# Fitting a minibinder to the aromatic surface of a CULT domain

This site poses a problem of mixed chemistry. Tryptophan, phenylalanine and tyrosine rings offer a greasy surface, but among them lie polar side chains and backbone groups that are costly to bury without a partner. The target is a CULT domain-containing protein from Rhodospirillales, possibly a single domain of it, and the binder is a helical protein of 89 residues. Every structure and every verdict on binding here comes from computation, not measurement.

Target: MLKDAEDTFVEDEVIDEESNELYCAACGHLVTRTDWRIAVDGAHEHTFFNPAGILFRVLSFKEAPGVVTAGEATTEFSWFDGHAWLIAYCEGCGIHLGWRFEGERVFFGLVKPKLTMIKPS

Starting binder: QELREFVELMKRYGYDAFRHAEEKSDEQILALLIFLFIEEIVNEIKPLLAGLSDREIERLVEESGFSREEARNFVRALKVMKRAYEASQ

In silico complex, binder last:
């Protein structure tokens, strides 16, 4: 509740009715779409902390065709009970964009500030 | 030096993630490194590790005051970062 005004503004940007497309903020690769937003554990957006106390603002999507994953899933430190995760990278430039979660559902948790609605020029 | 500072971060926050490193694949270890320390820091450290031999990496960890079991696990994690960088060149 006592979050600053910047958190409220960023939330509104995710639901921009002028664009359905979400791009990698680093390279402009098309990653996912706002049409594919889902709620997991009651919310589309979660603020999570890792064991080192680093904050991640995570948006959940049912599909993210602009990412690639590699390796084997792990349940260690998973923020979503019953789901293992793999790291997800931008298919265009290879930066870390978030995670693919695998359990009863398969979905993608993407780091909000690493996405933009601004189309690449 | 940045490598020594990173090894201290591993000591402070990485114990649980890496205490069973031998049971994990290189890709799982890299994913845990990125999860714990964020990609930006991991990418700053990788080229520094690529400039070191495996023996120099072992010595770096030995100088940082880890137990013998911790040292083995953290050496593995650092070598995974080194190999990941070399594979991307």

The binder's second helix lies across the site, with support from the first and third. Each trial makes one mutation in the baseline, the best design so far.

## Trial 1: L36Y

Q: What does L36Y do, at the end of the binder's second helix?

A: The variant is expected to be a much weaker binder. L36 rests on target P51, and its backbone hydrogen-bonds to target N50. Tyrosine keeps P51 and reaches target F77, but the hydrogen bond goes. Binder A17 also leaves F77, and binder Q28 loses its bond to the target's A73 backbone. The hydroxyl may be hard to accommodate here.

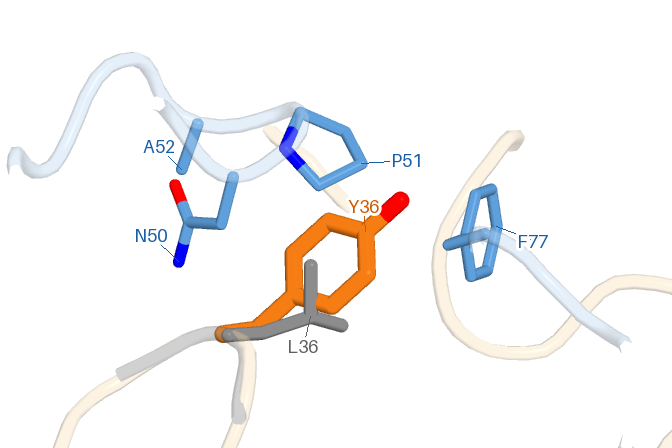
L36Y beside target N50, P51, A52 and F77, with the old side chain gray, the new one orange and target residues blue. In every panel, a dashed line is a polar contact in that particular model; only those that persist from model to model count as bonds in the text.

## Trial 2: F35E

Q: How does the neighboring mutation F35E fare?

A: A far weaker binder is expected. F35 sits among target N50, P51, F77, W79, W85 and W99, with its backbone bonded to N50. Glutamate leaves the complex without a reliable predicted arrangement, probably because it puts a charge into an aromatic pocket.

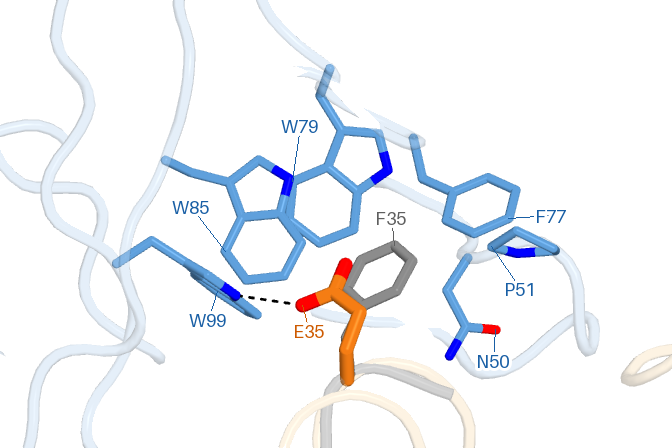
F35E with target N50, P51, F77, W79, W85 and W99.

## Trial 3: L36Q

Q: What happens with L36Q?

A: This is expected to be a much weaker binder. Glutamine preserves the backbone bond to target N50 but gives up leucine's contact with P51. The bond alone is apparently not enough, and a polar amide seems a poor partner for the proline ring.

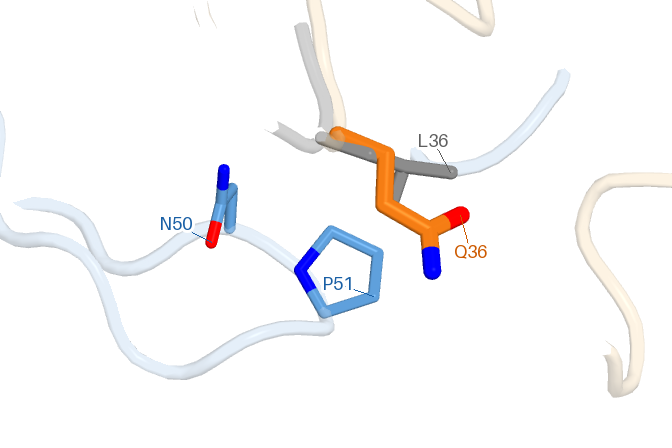
L36Q near target N50 and P51.

## Trial 4: E27Q

Q: Does E27Q, early in the second helix, make a difference?

A: It is expected to bind about as well as the baseline, which stays. Glutamine lies against target G71 just as glutamate does. Binder K24 gains packing with target E76 and binder S25 bonds to target E72, while binder A31 loses target I87. The negative charge at 27 appears dispensable.

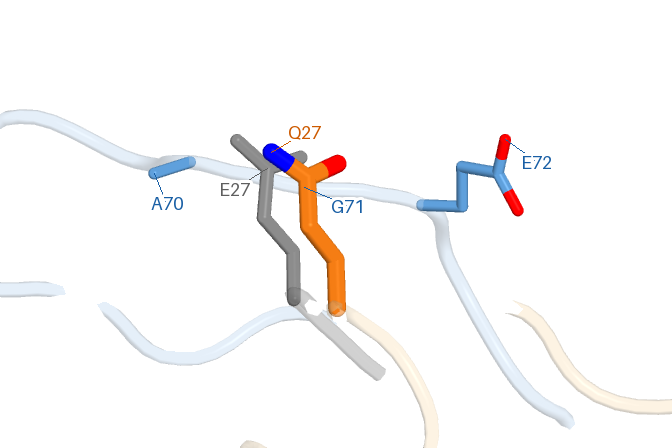
E27Q alongside target A70, G71 and E72.

## Trial 5: A17Y

Q: What comes of A17Y in the first helix?

A: The expectation is a much weaker binder. Alanine's methyl group touches target F77, whereas the tyrosine variant cannot be docked with confidence. A large ring may not fit where this helix approaches the target.

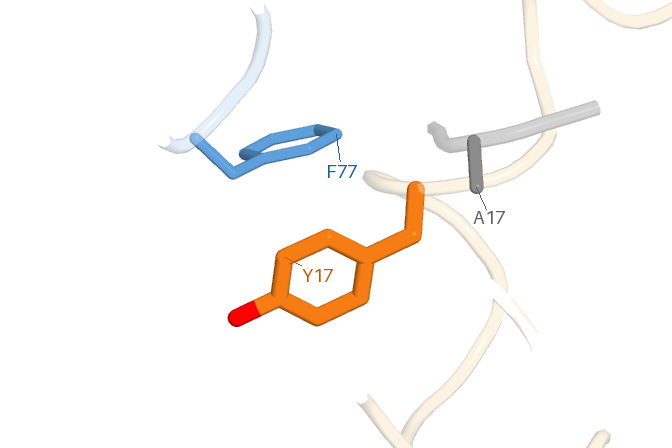
A17Y next to target F77.

## Trial 6: L32W

Q: How does L32W work out, midway along the second helix?

A: It is expected to be a far weaker binder. Leucine nestles against target F77 and W85, and with tryptophan no dependable binding position emerges. The fused rings may have the wrong shape for this space, although they are hydrophobic.

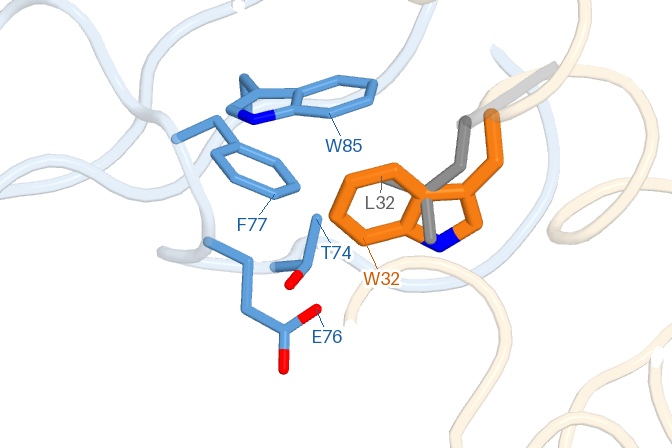
L32W among target T74, E76, F77 and W85.

## Trial 7: S25K

Q: What about S25K, in the loop before the second helix?

A: Here a much weaker binder is expected. Serine only grazes target E72, and the lysine variant's placement is uncertain despite the acid nearby. So slight a contact does not explain the result. Serine may help shape the loop or cap the helix.

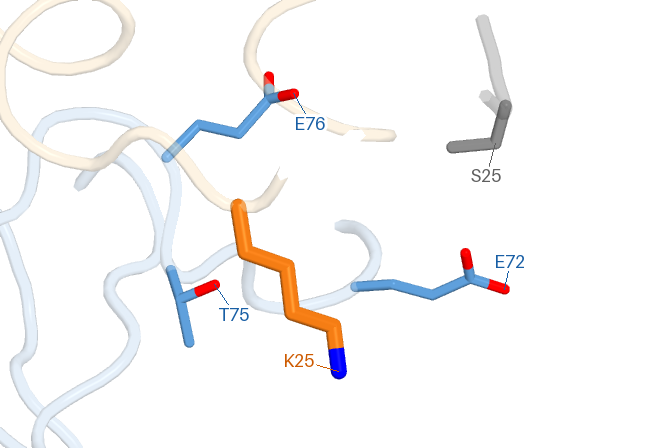
S25K laid onto the earlier design's pose, with target E72, T75 and E76.

## Trial 8: A17Q

Q: What does A17Q bring?

A: The design is expected to be a much weaker binder. In place of alanine's contact with target F77, there is no trustworthy model of the interface. Glutamine is slimmer than tyrosine, but may still be too long or too polar.

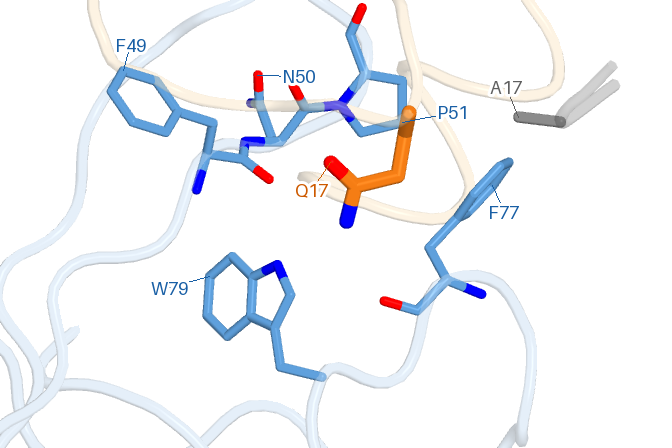
A17Q laid onto the earlier design's pose, with target F49, N50, P51, F77 and W79.

## Trial 9: E27R

Q: What follows from reversing a charge with E27R?

A: Expect a far weaker binder. Glutamate lies on target G71, while the arginine variant finds no settled position. Since neutral glutamine is tolerated, the likely trouble is arginine's length or positive charge.

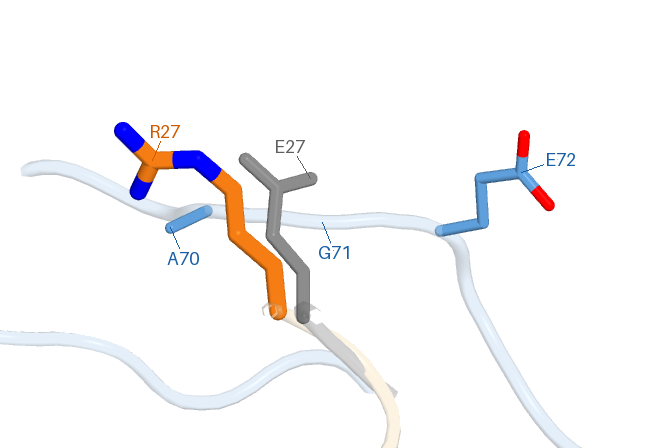
E27R near target A70, G71 and E72.

## Trial 10: E40Y

Q: How does E40Y in the third helix compare?

A: It is expected to be a much weaker binder. E40 forms a salt bridge with target K114, which tyrosine cannot do, and the predicted docking becomes unreliable. An acid seems to suit this edge of the site better than a ring.

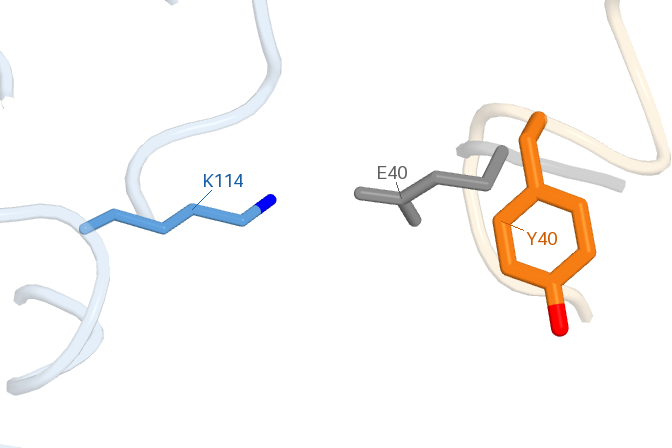
E40Y with target K114.

## Trial 11: F35I

Q: What is the effect of F35I?

A: The result is expected to be a far weaker binder. Phenylalanine fills the pocket lined by target F77, W79, W85 and W99, but isoleucine yields no convincing complex. Being hydrophobic seems insufficient, since a short, branched side chain cannot reproduce a flat ring's fit.

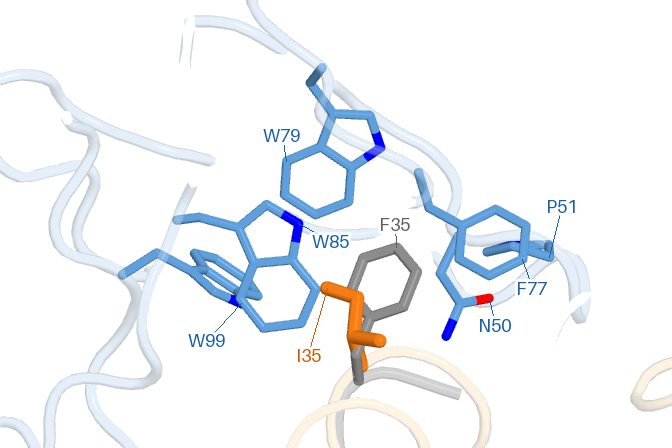
F35I with target N50, P51, F77, W79, W85 and W99.

## Trial 12: L32Y

Q: Where does L32Y lead?

A: The variant is expected to be a stronger binder and becomes the baseline. Tyrosine retains leucine's contacts with target F77 and W85, and also packs against and hydrogen-bonds to target T74 and E76. Its ring and hydroxyl seem to match this boundary between greasy and polar surface in a way tryptophan does not.

Nearby, binder D16 reaches F77, and binder Q28 switches its bond from the target's A73 backbone to that of E72. The gain comes even though binder K24 loses its salt bridge to E76 and binder E27 stops packing on target G71.

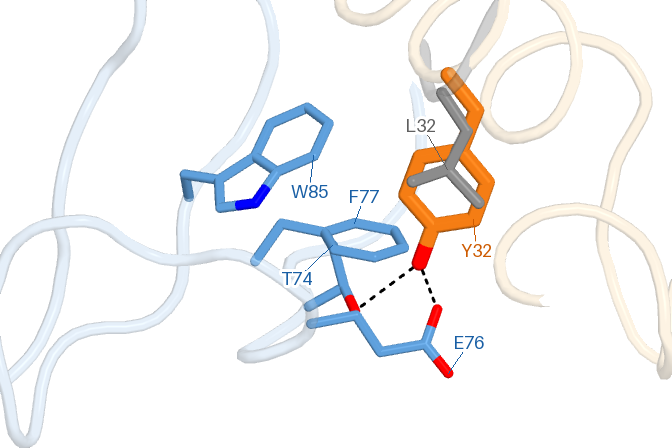
L32Y among target T74, E76, F77 and W85.

## Trial 13: A17G

Q: With Y32 in place, what does A17G do?

A: A much weaker binder is expected. Glycine removes the methyl group that touches target F77, and the docking is no longer credible. With both larger and smaller residues faring poorly, alanine may offer the needed combination of compactness and helix stability.

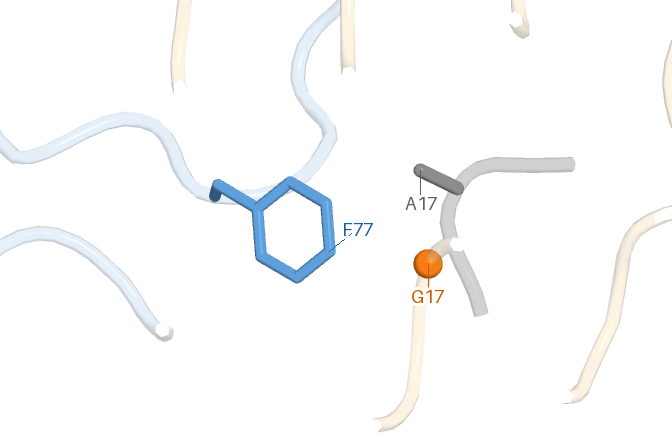
A17G next to target F77.

## Trial 14: S25Y

Q: How does the loop respond to S25Y?

A: This design is expected to be a far weaker binder. Serine now just brushes target G71, and with tyrosine the binder's position is unresolved. As with lysine, the contacts give no explanation, and a structural role for the small serine remains plausible.

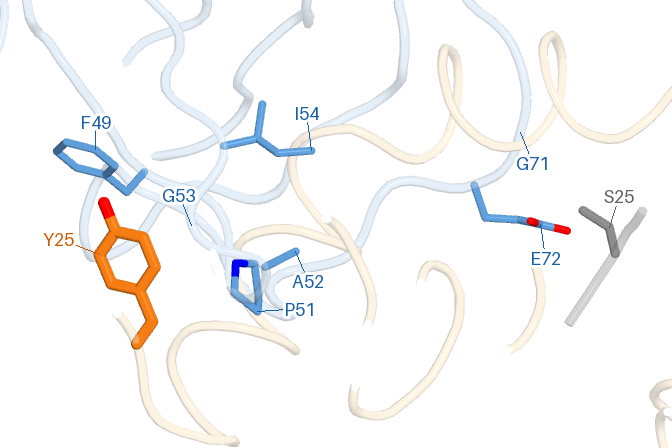
S25Y laid onto the earlier design's pose, with target residues including F49, P51, I54, G71 and E72.

## Trial 15: I38G

Q: What happens with I38G, between the second and third helices?

A: It is expected to be a stronger binder, so it is carried forward with Y32. Isoleucine leans on target I54 and F56, while glycine makes only a glancing contact with I54. Reduced contact does not explain the gain. Glycine may let the loop turn with less strain.

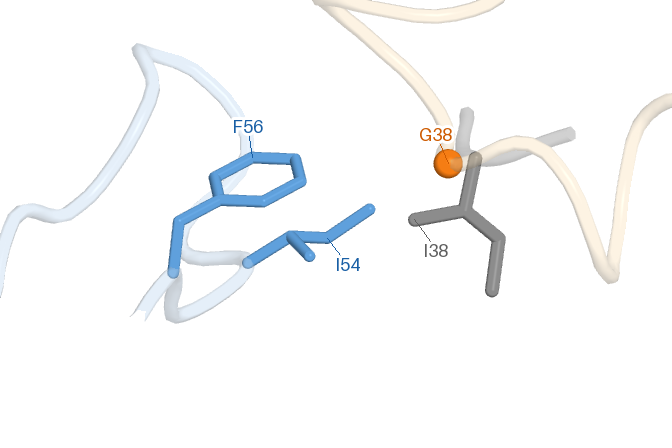
I38G near target I54 and F56.

## Trial 16: F35N

Q: How does F35N fare on this baseline?

A: The variant is expected to be a much weaker binder. Asparagine keeps the backbone bond to target N50 but loses all of phenylalanine's packing. A new contact between binder Y13 and target P51 does not compensate. Together with glutamate and isoleucine, this points to the importance of filling the pocket with a ring.

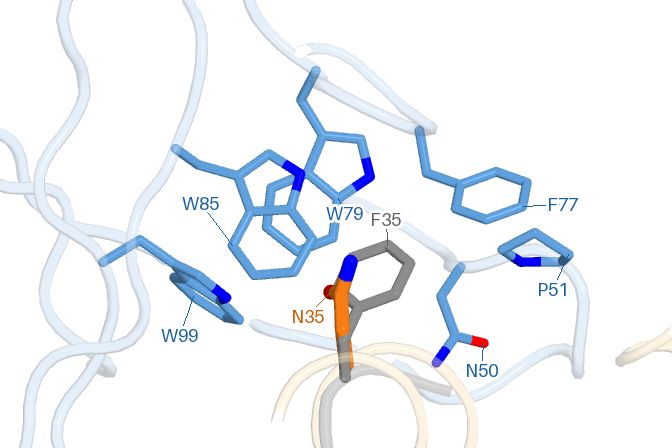
F35N with target N50, P51, F77, W79, W85 and W99.

## Trial 17: L36F

Q: What does L36F change?

A: It is expected to be neither a stronger nor a weaker binder, and L36 stays. Phenylalanine keeps the bond to target N50 and the contact with P51, and adds target F77 as binder A17 loses it. The contrast with tyrosine and glutamine suggests that this position prefers a fully nonpolar side chain, though those were tried on an earlier baseline.

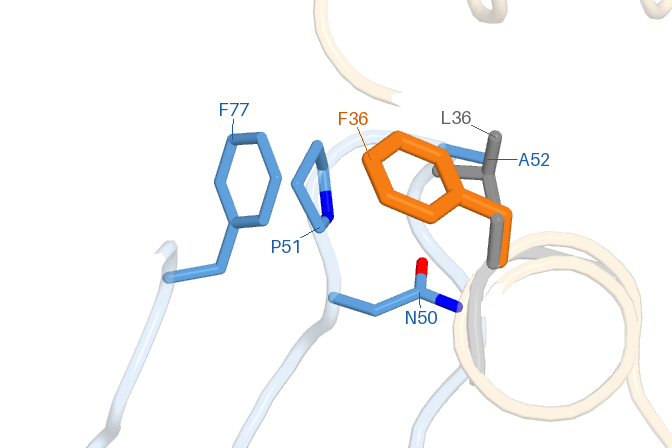
L36F beside target N50, P51, A52 and F77.

## Trial 18: Q28N

Q: What comes of shortening a side chain with Q28N?

A: An about equally strong binder is expected, so Q28 is retained. Asparagine still bonds to the target's E72 backbone but no longer packs against that residue. Binder E27 loses a bond to the target's G71 backbone, binder Y32 loses target F77, and binder F35 loses target W85. These shifts have little net effect, and either amide seems adequate.

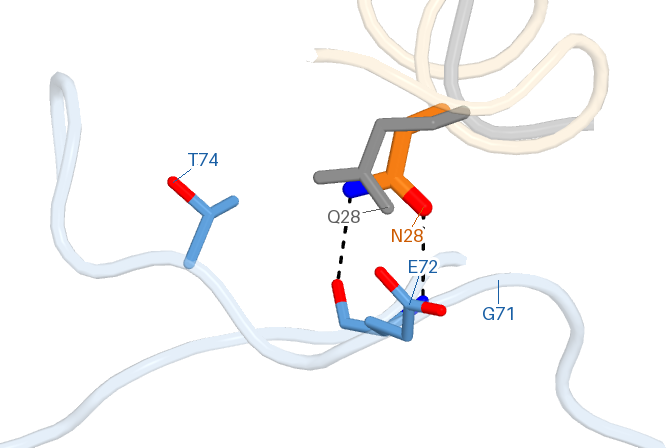
Q28N near target G71, E72 and T74.

## Trial 19: L33A

Q: What does L33A do in the second helix?

A: The design is expected to be a stronger binder and becomes the baseline. Neither leucine nor alanine touches the target consistently, so the effect is probably indirect. Binder Y13 gains target P51, and binder L36 takes up target F77 as binder A17 lets go. A smaller side chain may let the helices settle differently.

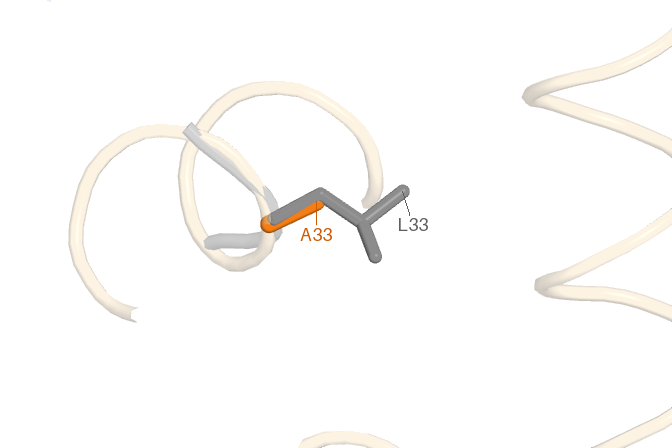
L33A, with no target residue close enough to be drawn.

## What the target asks of a binder

The best design combines L32Y, I38G and L33A. It is expected to be a much stronger binder than the start, and its interface is predicted with confidence.

Final binder: QELREFVELMKRYGYDAFRHAEEKSDEQILAYAIFLFGEEIVNEIKPLLAGLSDREIERLVEESGFSREEARNFVRALKVMKRAYEASQ

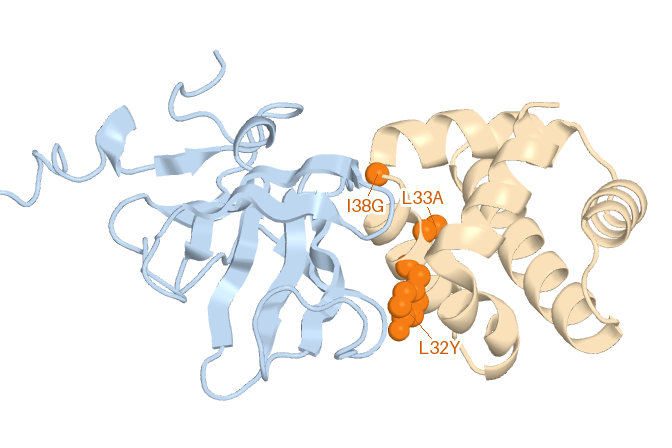
The final complex, with the target pale blue, the binder pale orange and side chains that differ from the start as orange spheres.

The predictions favor an interface carried by the binder's second helix. Position 35 wants phenylalanine in the tryptophan-lined pocket, and 32 wants tyrosine to link target F77 and W85 with polar T74 and E76. Position 36 suits leucine or phenylalanine against target P51. The backbones of both 35 and 36 bond to target N50, and an amide at 28 bonds to the target's E72 backbone.

Binder A31 and I34 cover the strand surface around target I87, while binder Y13 meets target P51 and A52. Binder E39 bonds to the target's H96 backbone and now supplies the salt bridge to target K114. These residues are never mutated, so their preferences are untested.

Around this core, the predictions favor small binder residues: alanine at 17 and 33, serine at 25 and glycine at 38. They argue against polar groups at 36, tryptophan at 32, arginine at 27, tyrosine at 40, and charged, polar or branched replacements for the ring at 35.